# Antibody substitutions against a DUF2007 domain protein

An arginine on a target helix stands out at this site, placing a positive charge among hydrophobic side chains. The target is a DUF2007 domain-containing protein from *Tenacibaculum*, possibly a single domain of it, and the binder is an antibody Fv. All structures and binding outcomes here are computed, not measured.

Target sequence: MGNFIKIYSGTSILSNRLASLLNDATINTIVKDNQESGRLAGFGTLGKSVDILINDTDLEEAKKIVEEFQKEVSE

Starting design: VH: EVQLEQSGAELMKPGASVKISCKATGYDFTGEWMEWIKQRPGHSLEWIGEIYPGNGLAYYNEKVKGKVTFTADASSNTAYMQLSSLTSEDSAVYYCARFRYKDPYWGQGTTLTVSS VL: DIELTQSPATLSVTPGDSVSLSCRASQSVGKVLHWYQQKSHESPRLLIKYAKTLESGIPSRFSGSGSGTDFTLSINSVETEDFGVYFCQQEYGSPITFGGGTKLDIK

Predicted starting complex, target first:
Amino acid sequence: MGNFIKIYSGTSILSNRLASLLNDATINTIVKDNQESGRLAGFGTLGKSVDILINDTDLEEAKKIVEEFQKEVSE
Amino acid sequence: EVQLEQSGAELMKPGASVKISCKATGYDFTGEWMEWIKQRPGHSLEWIGEIYPGNGLAYYNEKVKGKVTFTADASSNTAYMQLSSLTSEDSAVYYCARFRYKDPYWGQGTTLTVSS
Amino acid sequence: DIELTQSPATLSVTPGDSVSLSCRASQSVGKVLHWYQQKSHESPRLLIKYAKTLESGIPSRFSGSGSGTDFTLSINSVETEDFGVYFCQQEYGSPITFGGGTKLDIK
């Protein structure tokens, strides 16, 4: 049994899509919505408020998926 | 073969509620987000929101807050959208869709007509 | 909300013409912009995903370009089956939004 670690932080839409990609590759994810922290800091829901955590035993495979995802969504 | 089969056309009176269904086959229903889209005649597509059937987590467009409720039934692989307090503004074609990162698919659409 | 503005609203052409359709986002969406074709009384059909990637089964006369805020769908040598309405869609931020569409008409 490994530890869950944060591998990505992004918008609700992008984070949820990444979680779907990871789940499709049979990597279990925990999706943490940090919107309460954003509201307290005065940002509301517009920032990168959603974290994706994975078991560190999946890290090597998950990193490849996250890297490809980021390449496709960034300029 | 991914299929999203929606319930049939609805003719409703103002003030009523309606529940539109979307039955999914050919993929892991509980492992993918399901999107709901509205298209009024002569208007562009409008995103209503999404649900993750695995845990029931839903996000709604702020414009539909209080109007729309999403549910999902994992045992029947069916997602539902309920619209309440219907008005003529709700007359539209409604789509369910799975347009995730690599494999988009759209339902055939459900026509809702709200006549005064 | 991230607003997508498409131009032109209508484009009248003859088969064989080449055309370009524009989509401008009110803020950067990176490459998370998709193009759809919709014919009368049909569901939207995905053509291009992530600005430039041609969807499987879509003819190679379709191509996409751009990133950030300015995006273009190009159709090289329009065929009669290409007439309809074209929408751009962003999935960078919530809410997901669509452009107002460009109608491609027969001249």

Numbering is sequential along each chain. Antibody residues are labelled heavy or light, and all others belong to the target.

Initially, Arg17 forms salt bridges with heavy Glu35 and light Glu91. Light CDR-L3 covers Ile13 and Leu14, heavy Tyr101 rests against Leu21, Phe69 and Glu72, and light CDR-L1 meets the target's C-terminal end. Each round modifies the running best and is compared with it.

## 1. Heavy A58T

Heavy A58T performs on par with the starting design in silico. Neither alanine nor the larger, polar threonine touches the target consistently from this CDR-H2 position. The substitution is not kept.

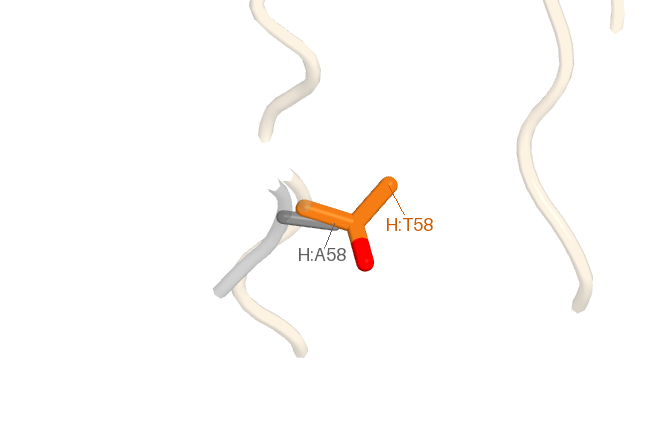
Heavy A58T, with no target residue near enough to draw; close-ups show old side chains in gray, new ones in orange and target residues in blue. Here and below, any dashes link polar atoms that lie close in one sampled model; the discussion ignores those that don't recur across predictions.

## 2. Light S94A

Light S94A outperforms the starting design in silico and becomes the running best. Both residues lie against Ile13 from CDR-L3. Removing the hydroxyl plausibly gives that hydrophobic side chain a more suitable neighbor.

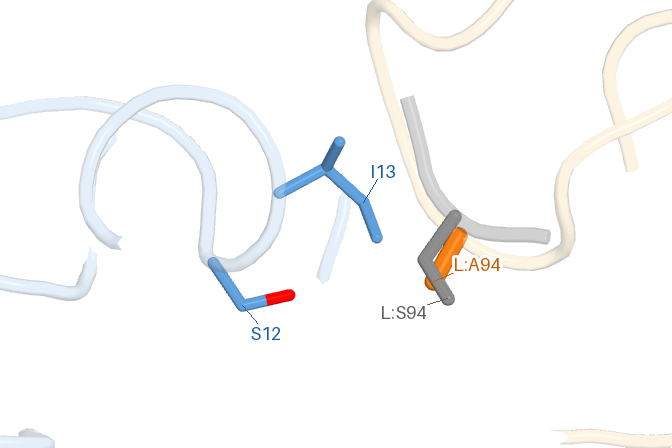
Light S94A with Ser12 and Ile13.

## 3. Heavy F99L and light Y50Q/I96V

Combining heavy F99L with light Y50Q/I96V underperforms by a wide margin in silico and is rejected. Previously, heavy Phe99 made a backbone hydrogen bond to Arg17, light Tyr50 leaned on Glu72 and Val73, and light Ile96 met Ile13. The variant cannot be placed reliably. Lost aromatic and hydrophobic bulk may be responsible, but the individual effects are inseparable.

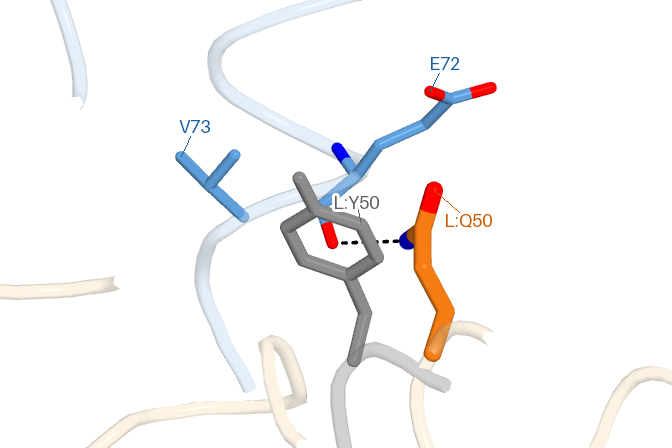
Light Y50Q with Glu72 and Val73.

## 4. Heavy E32D and light K31R/Y92R

With heavy E32D and light K31R/Y92R, the design underperforms in silico and is dropped. The shorter heavy Asp32 hydrogen-bonds to Asn16 instead of Ser20. Light Arg31 engages Glu72 but gives up the lysine's contacts with Lys71, Val73 and Ser74. Light Arg92 loses the tyrosine's hold on Thr11 and Leu14.

Light Ser67 and Gly68 also release Glu75. New heavy-chain contacts with Ser12, Ser20 and Asp33 apparently fail to offset the loosened light chain.

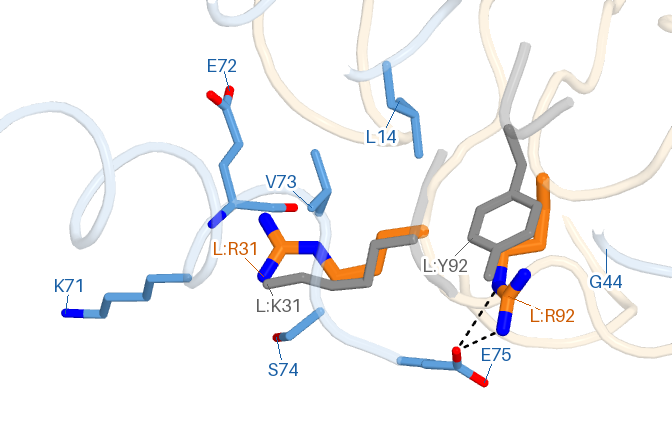
Light K31R/Y92R with Leu14 and the stretch from Lys71 to Glu75.

## 5. Heavy M34L/F99M/Y101R

Heavy M34L/F99M/Y101R underperforms severely in silico and is discarded. Heavy Met34 had no persistent contact, whereas heavy Phe99 bonded to Arg17 and heavy Tyr101 covered Leu21 and Phe69. No dependable complex emerges. A charge beside that hydrophobic pair is one possible cause among the simultaneous changes.

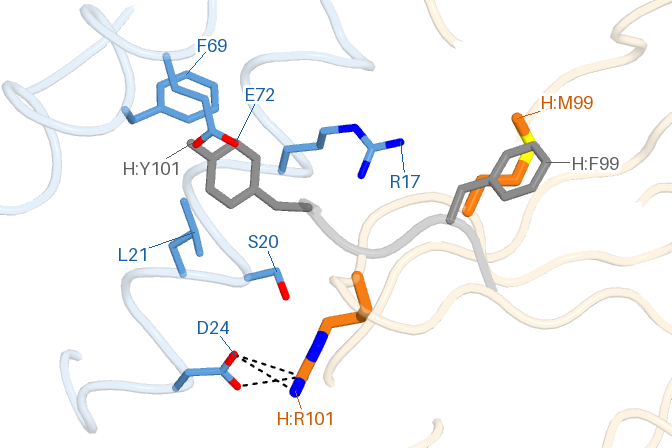
Heavy F99M/Y101R with Arg17, Leu21, Phe69 and Glu72.

## 6. Heavy W33T and light S28H/I96D

The variant carrying heavy W33T and light S28H/I96D also greatly underperforms in silico and is set aside. It replaces the heavy tryptophan lying against Asn16, the light serine hydrogen-bonded to Glu75 and the light isoleucine beside Ile13. Its binding mode is unresolved. Losing a broad ring and placing a carboxylate next to Ile13 could each be costly.

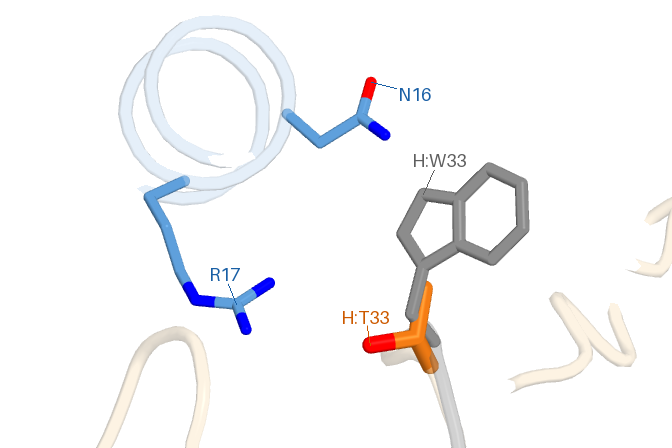
Heavy W33T, overlaid on the earlier design's pose, with Asn16 and Arg17.

## 7. Heavy E32I and light E91L/Y92E

Heavy E32I with light E91L/Y92E underperforms badly in silico, leaving the running best unchanged. The new side chains cannot reproduce heavy Glu32's hydrogen bond to Ser20 or light Glu91's salt bridge to Arg17, and an acid replaces the ring against Leu14. With the complex poorly defined, no substitution can be singled out.

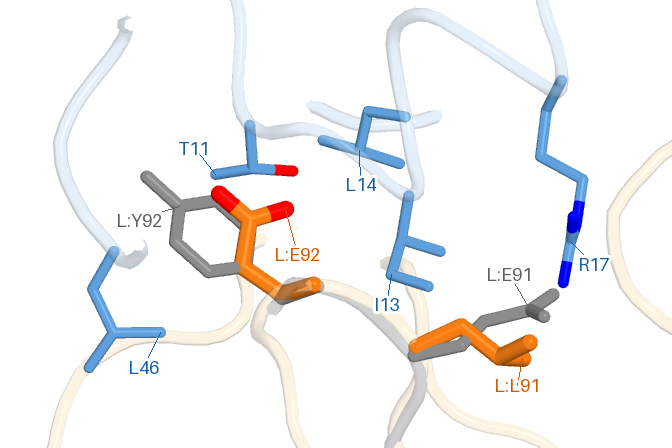
Light E91L/Y92E, overlaid on the earlier design's pose, with Thr11, Ile13, Leu14 and Arg17.

## 8. Heavy E50K

Reversing a CDR-H2 charge with heavy E50K underperforms in silico and is not adopted. The glutamate only grazes Ile13 and Asn16, and the lysine is similarly marginal at Ser12 and Asn16. Light Lys31 gains contact with Val73 and Glu75, but heavy Glu32 loses its bond to Ser20. The positive charge may disturb the acidic surroundings of Arg17.

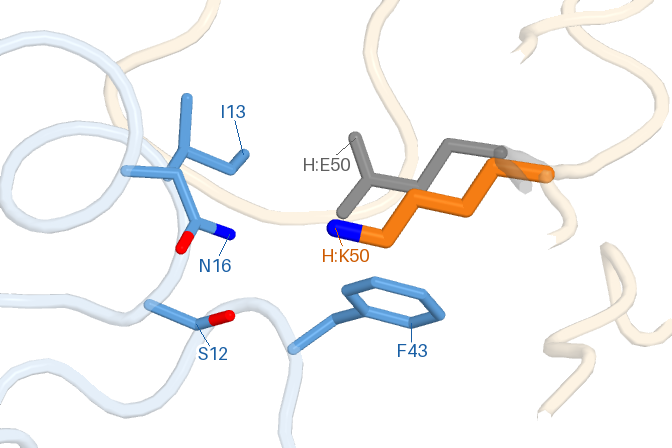
Heavy E50K with Ser12, Ile13 and Asn16.

## 9. Heavy Y101E

On its own, heavy Y101E underperforms drastically in silico and is rejected. The CDR-H3 tyrosine had covered Leu21 and Phe69, while the variant finds no convincing placement. A carboxylate probably suits neither this hydrophobic patch nor the nearby Glu72.

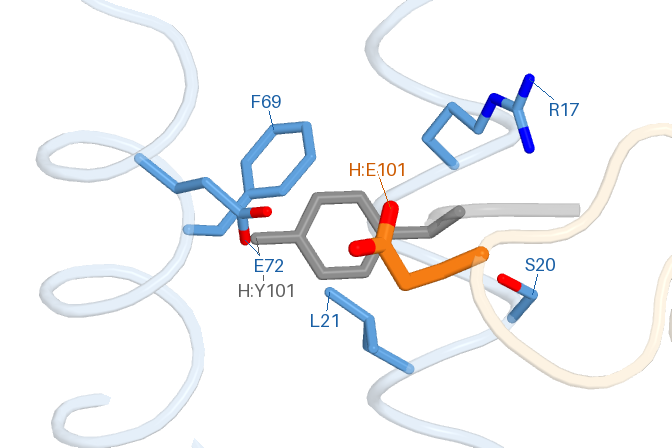
Heavy Y101E with Leu21, Phe69 and Glu72.

## 10. Heavy L57K

Heavy L57K outperforms the running best in silico and is carried forward with light S94A. Neither leucine nor lysine makes a lasting contact from this CDR-H2 position, so direct contacts do not explain the gain. Longer-range attraction to Glu36 is one possibility.

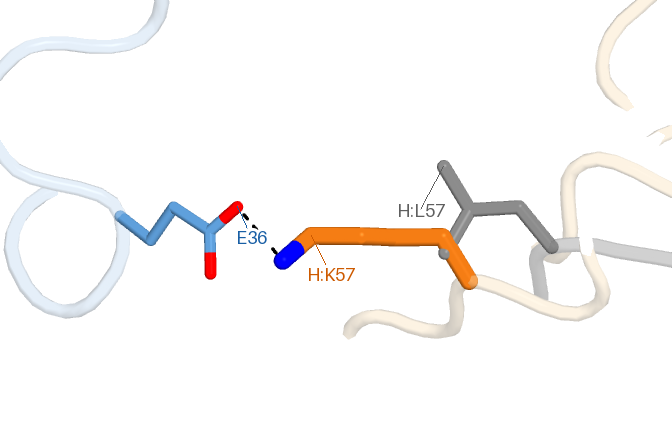
Heavy L57K with Glu36.

## 11. Heavy E32L and light Y50N/E91Q

Heavy E32L together with light Y50N/E91Q underperforms by far in silico and is not retained. The changes remove the heavy-chain group bonded to Ser20, the light-chain ring against Glu72 and Val73, and a charge paired with Arg17. The resulting pose is too uncertain to show which loss matters.

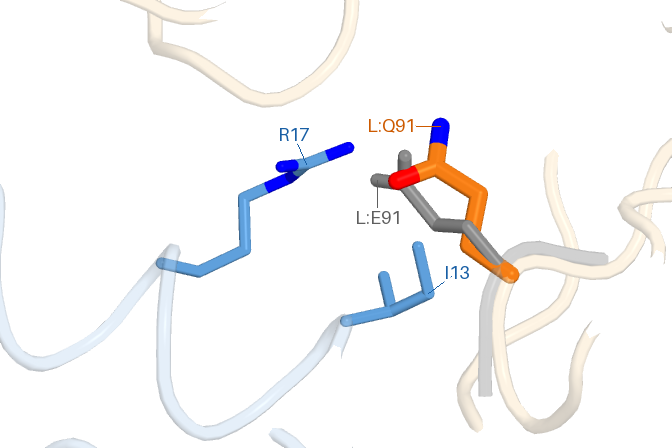
Light E91Q, overlaid on the earlier design's pose, with Ile13 and Arg17.

## 12. Light P95V

Light P95V sharply underperforms in silico and is discarded. The proline has no regular target contact, yet the variant yields no trustworthy complex. Its ring may constrain CDR-L3 so that the flanking light Ala94 and Ile96 face Ile13.

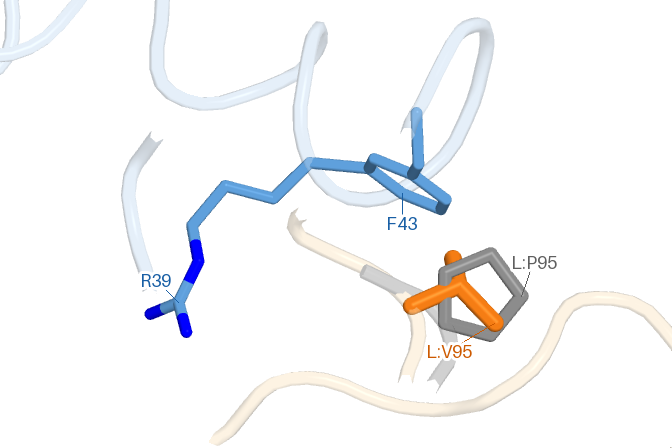
Light P95V, overlaid on the earlier design's pose, with Arg39 and Phe43.

## 13. Heavy P104S and light G30E/E91M

Adding heavy P104S and light G30E/E91M outperforms the running best in silico, and all three are kept. Light Gly30 only brushed Val73 and Glu75, whereas glutamate forms a salt bridge with Lys48, lies against Ser74 and hydrogen-bonds to the Glu75 backbone. Light Lys31 gains contacts with Glu72 and Val73, although light Ser28 releases Glu75.

Light Met91 trades the Arg17 salt bridge for hydrophobic contact with Ile13, and heavy Glu50 now pairs with Arg17, which may compensate. Heavy position 104 has no stable contact before or after. The gain cannot be assigned to any one substitution.

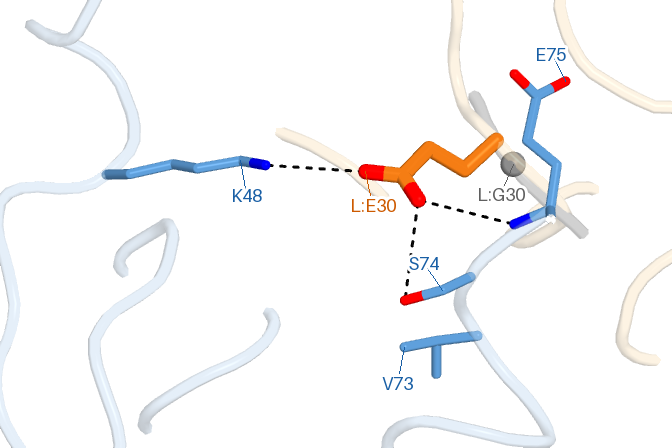
Light G30E with Lys48, Val73, Ser74 and Glu75.

## 14. Heavy Y101A

Heavy Y101A roughly matches the running best in silico and is not taken up. Alanine still touches Leu21 and Phe69, and exchanges Glu72 for Arg17. Heavy Lys102 shifts from Glu72 to Leu21, while light Tyr50 loses Val73 and light Thr53 loses Glu72. The ring appears dispensable here, suggesting that the glutamate in round 9 suffered mainly from its charge.

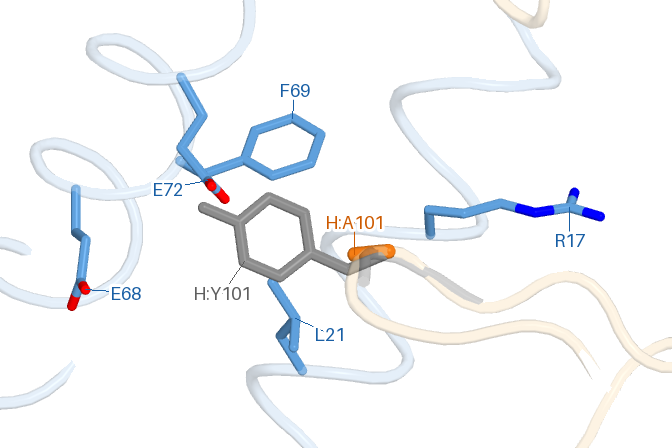
Heavy Y101A with Arg17, Leu21, Phe69 and Glu72.

## 15. Heavy E50D

Despite conserving charge, heavy E50D underperforms dramatically in silico and is rejected. Glutamate forms a salt bridge with Arg17, but aspartate makes no sustained contact. One methylene shorter, it probably cannot reach the arginine.

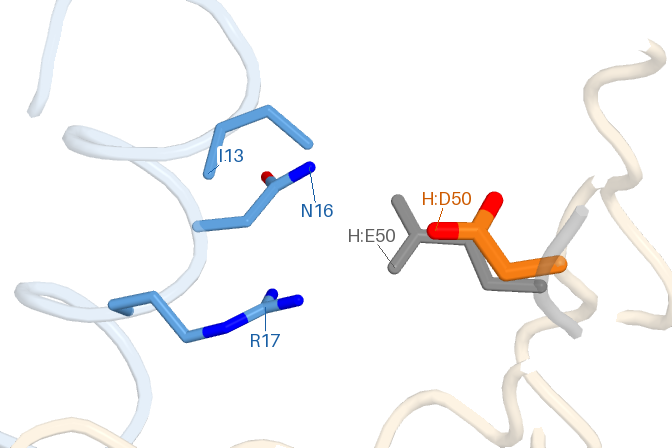
Heavy E50D with Ile13, Asn16 and Arg17.

## What the predictions favor

The best design comes from round 13 and carries heavy L57K/P104S and light G30E/E91M/S94A. It far outperforms the start in silico, with a confidently predicted interface.

Final design: VH: EVQLEQSGAELMKPGASVKISCKATGYDFTGEWMEWIKQRPGHSLEWIGEIYPGNGKAYYNEKVKGKVTFTADASSNTAYMQLSSLTSEDSAVYYCARFRYKDSYWGQGTTLTVSS VL: DIELTQSPATLSVTPGDSVSLSCRASQSVEKVLHWYQQKSHESPRLLIKYAKTLESGIPSRFSGSGSGTDFTLSINSVETEDFGVYFCQQMYGAPITFGGGTKLDIK

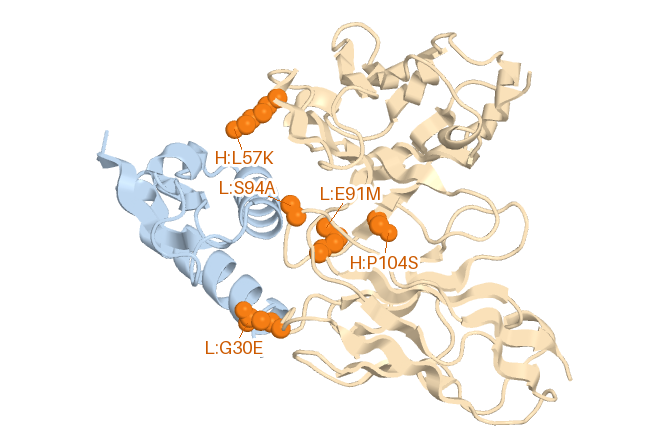
The final complex, with the target in pale blue, the binder in pale orange and side chains that differ from the start as orange spheres.

The predictions favor acids long enough to reach Arg17, supplied by heavy Glu35 and Glu50. Ile13 and Leu14 suit nonpolar partners: light Val32, Met91, Tyr92, Ala94 and Ile96. Leu21 and Phe69 accept an uncharged residue, large or small, at heavy position 101. At the edges, light Glu30 pairs with Lys48, heavy Arg100 pairs with Asp24, and light Lys31 bonds to the target's C-terminal backbone. Lysine is preferred to leucine at heavy position 57, for uncertain reasons.

The modelling argues against shortening or charge-reversing heavy Glu50, placing an acid at heavy position 101, or swapping light Pro95 for valine. Heavy Glu32, Trp33 and Phe99 and light Tyr50, Tyr92 and Ile96 are also safer retained, although they were replaced only in combinations, leaving their individual importance unresolved.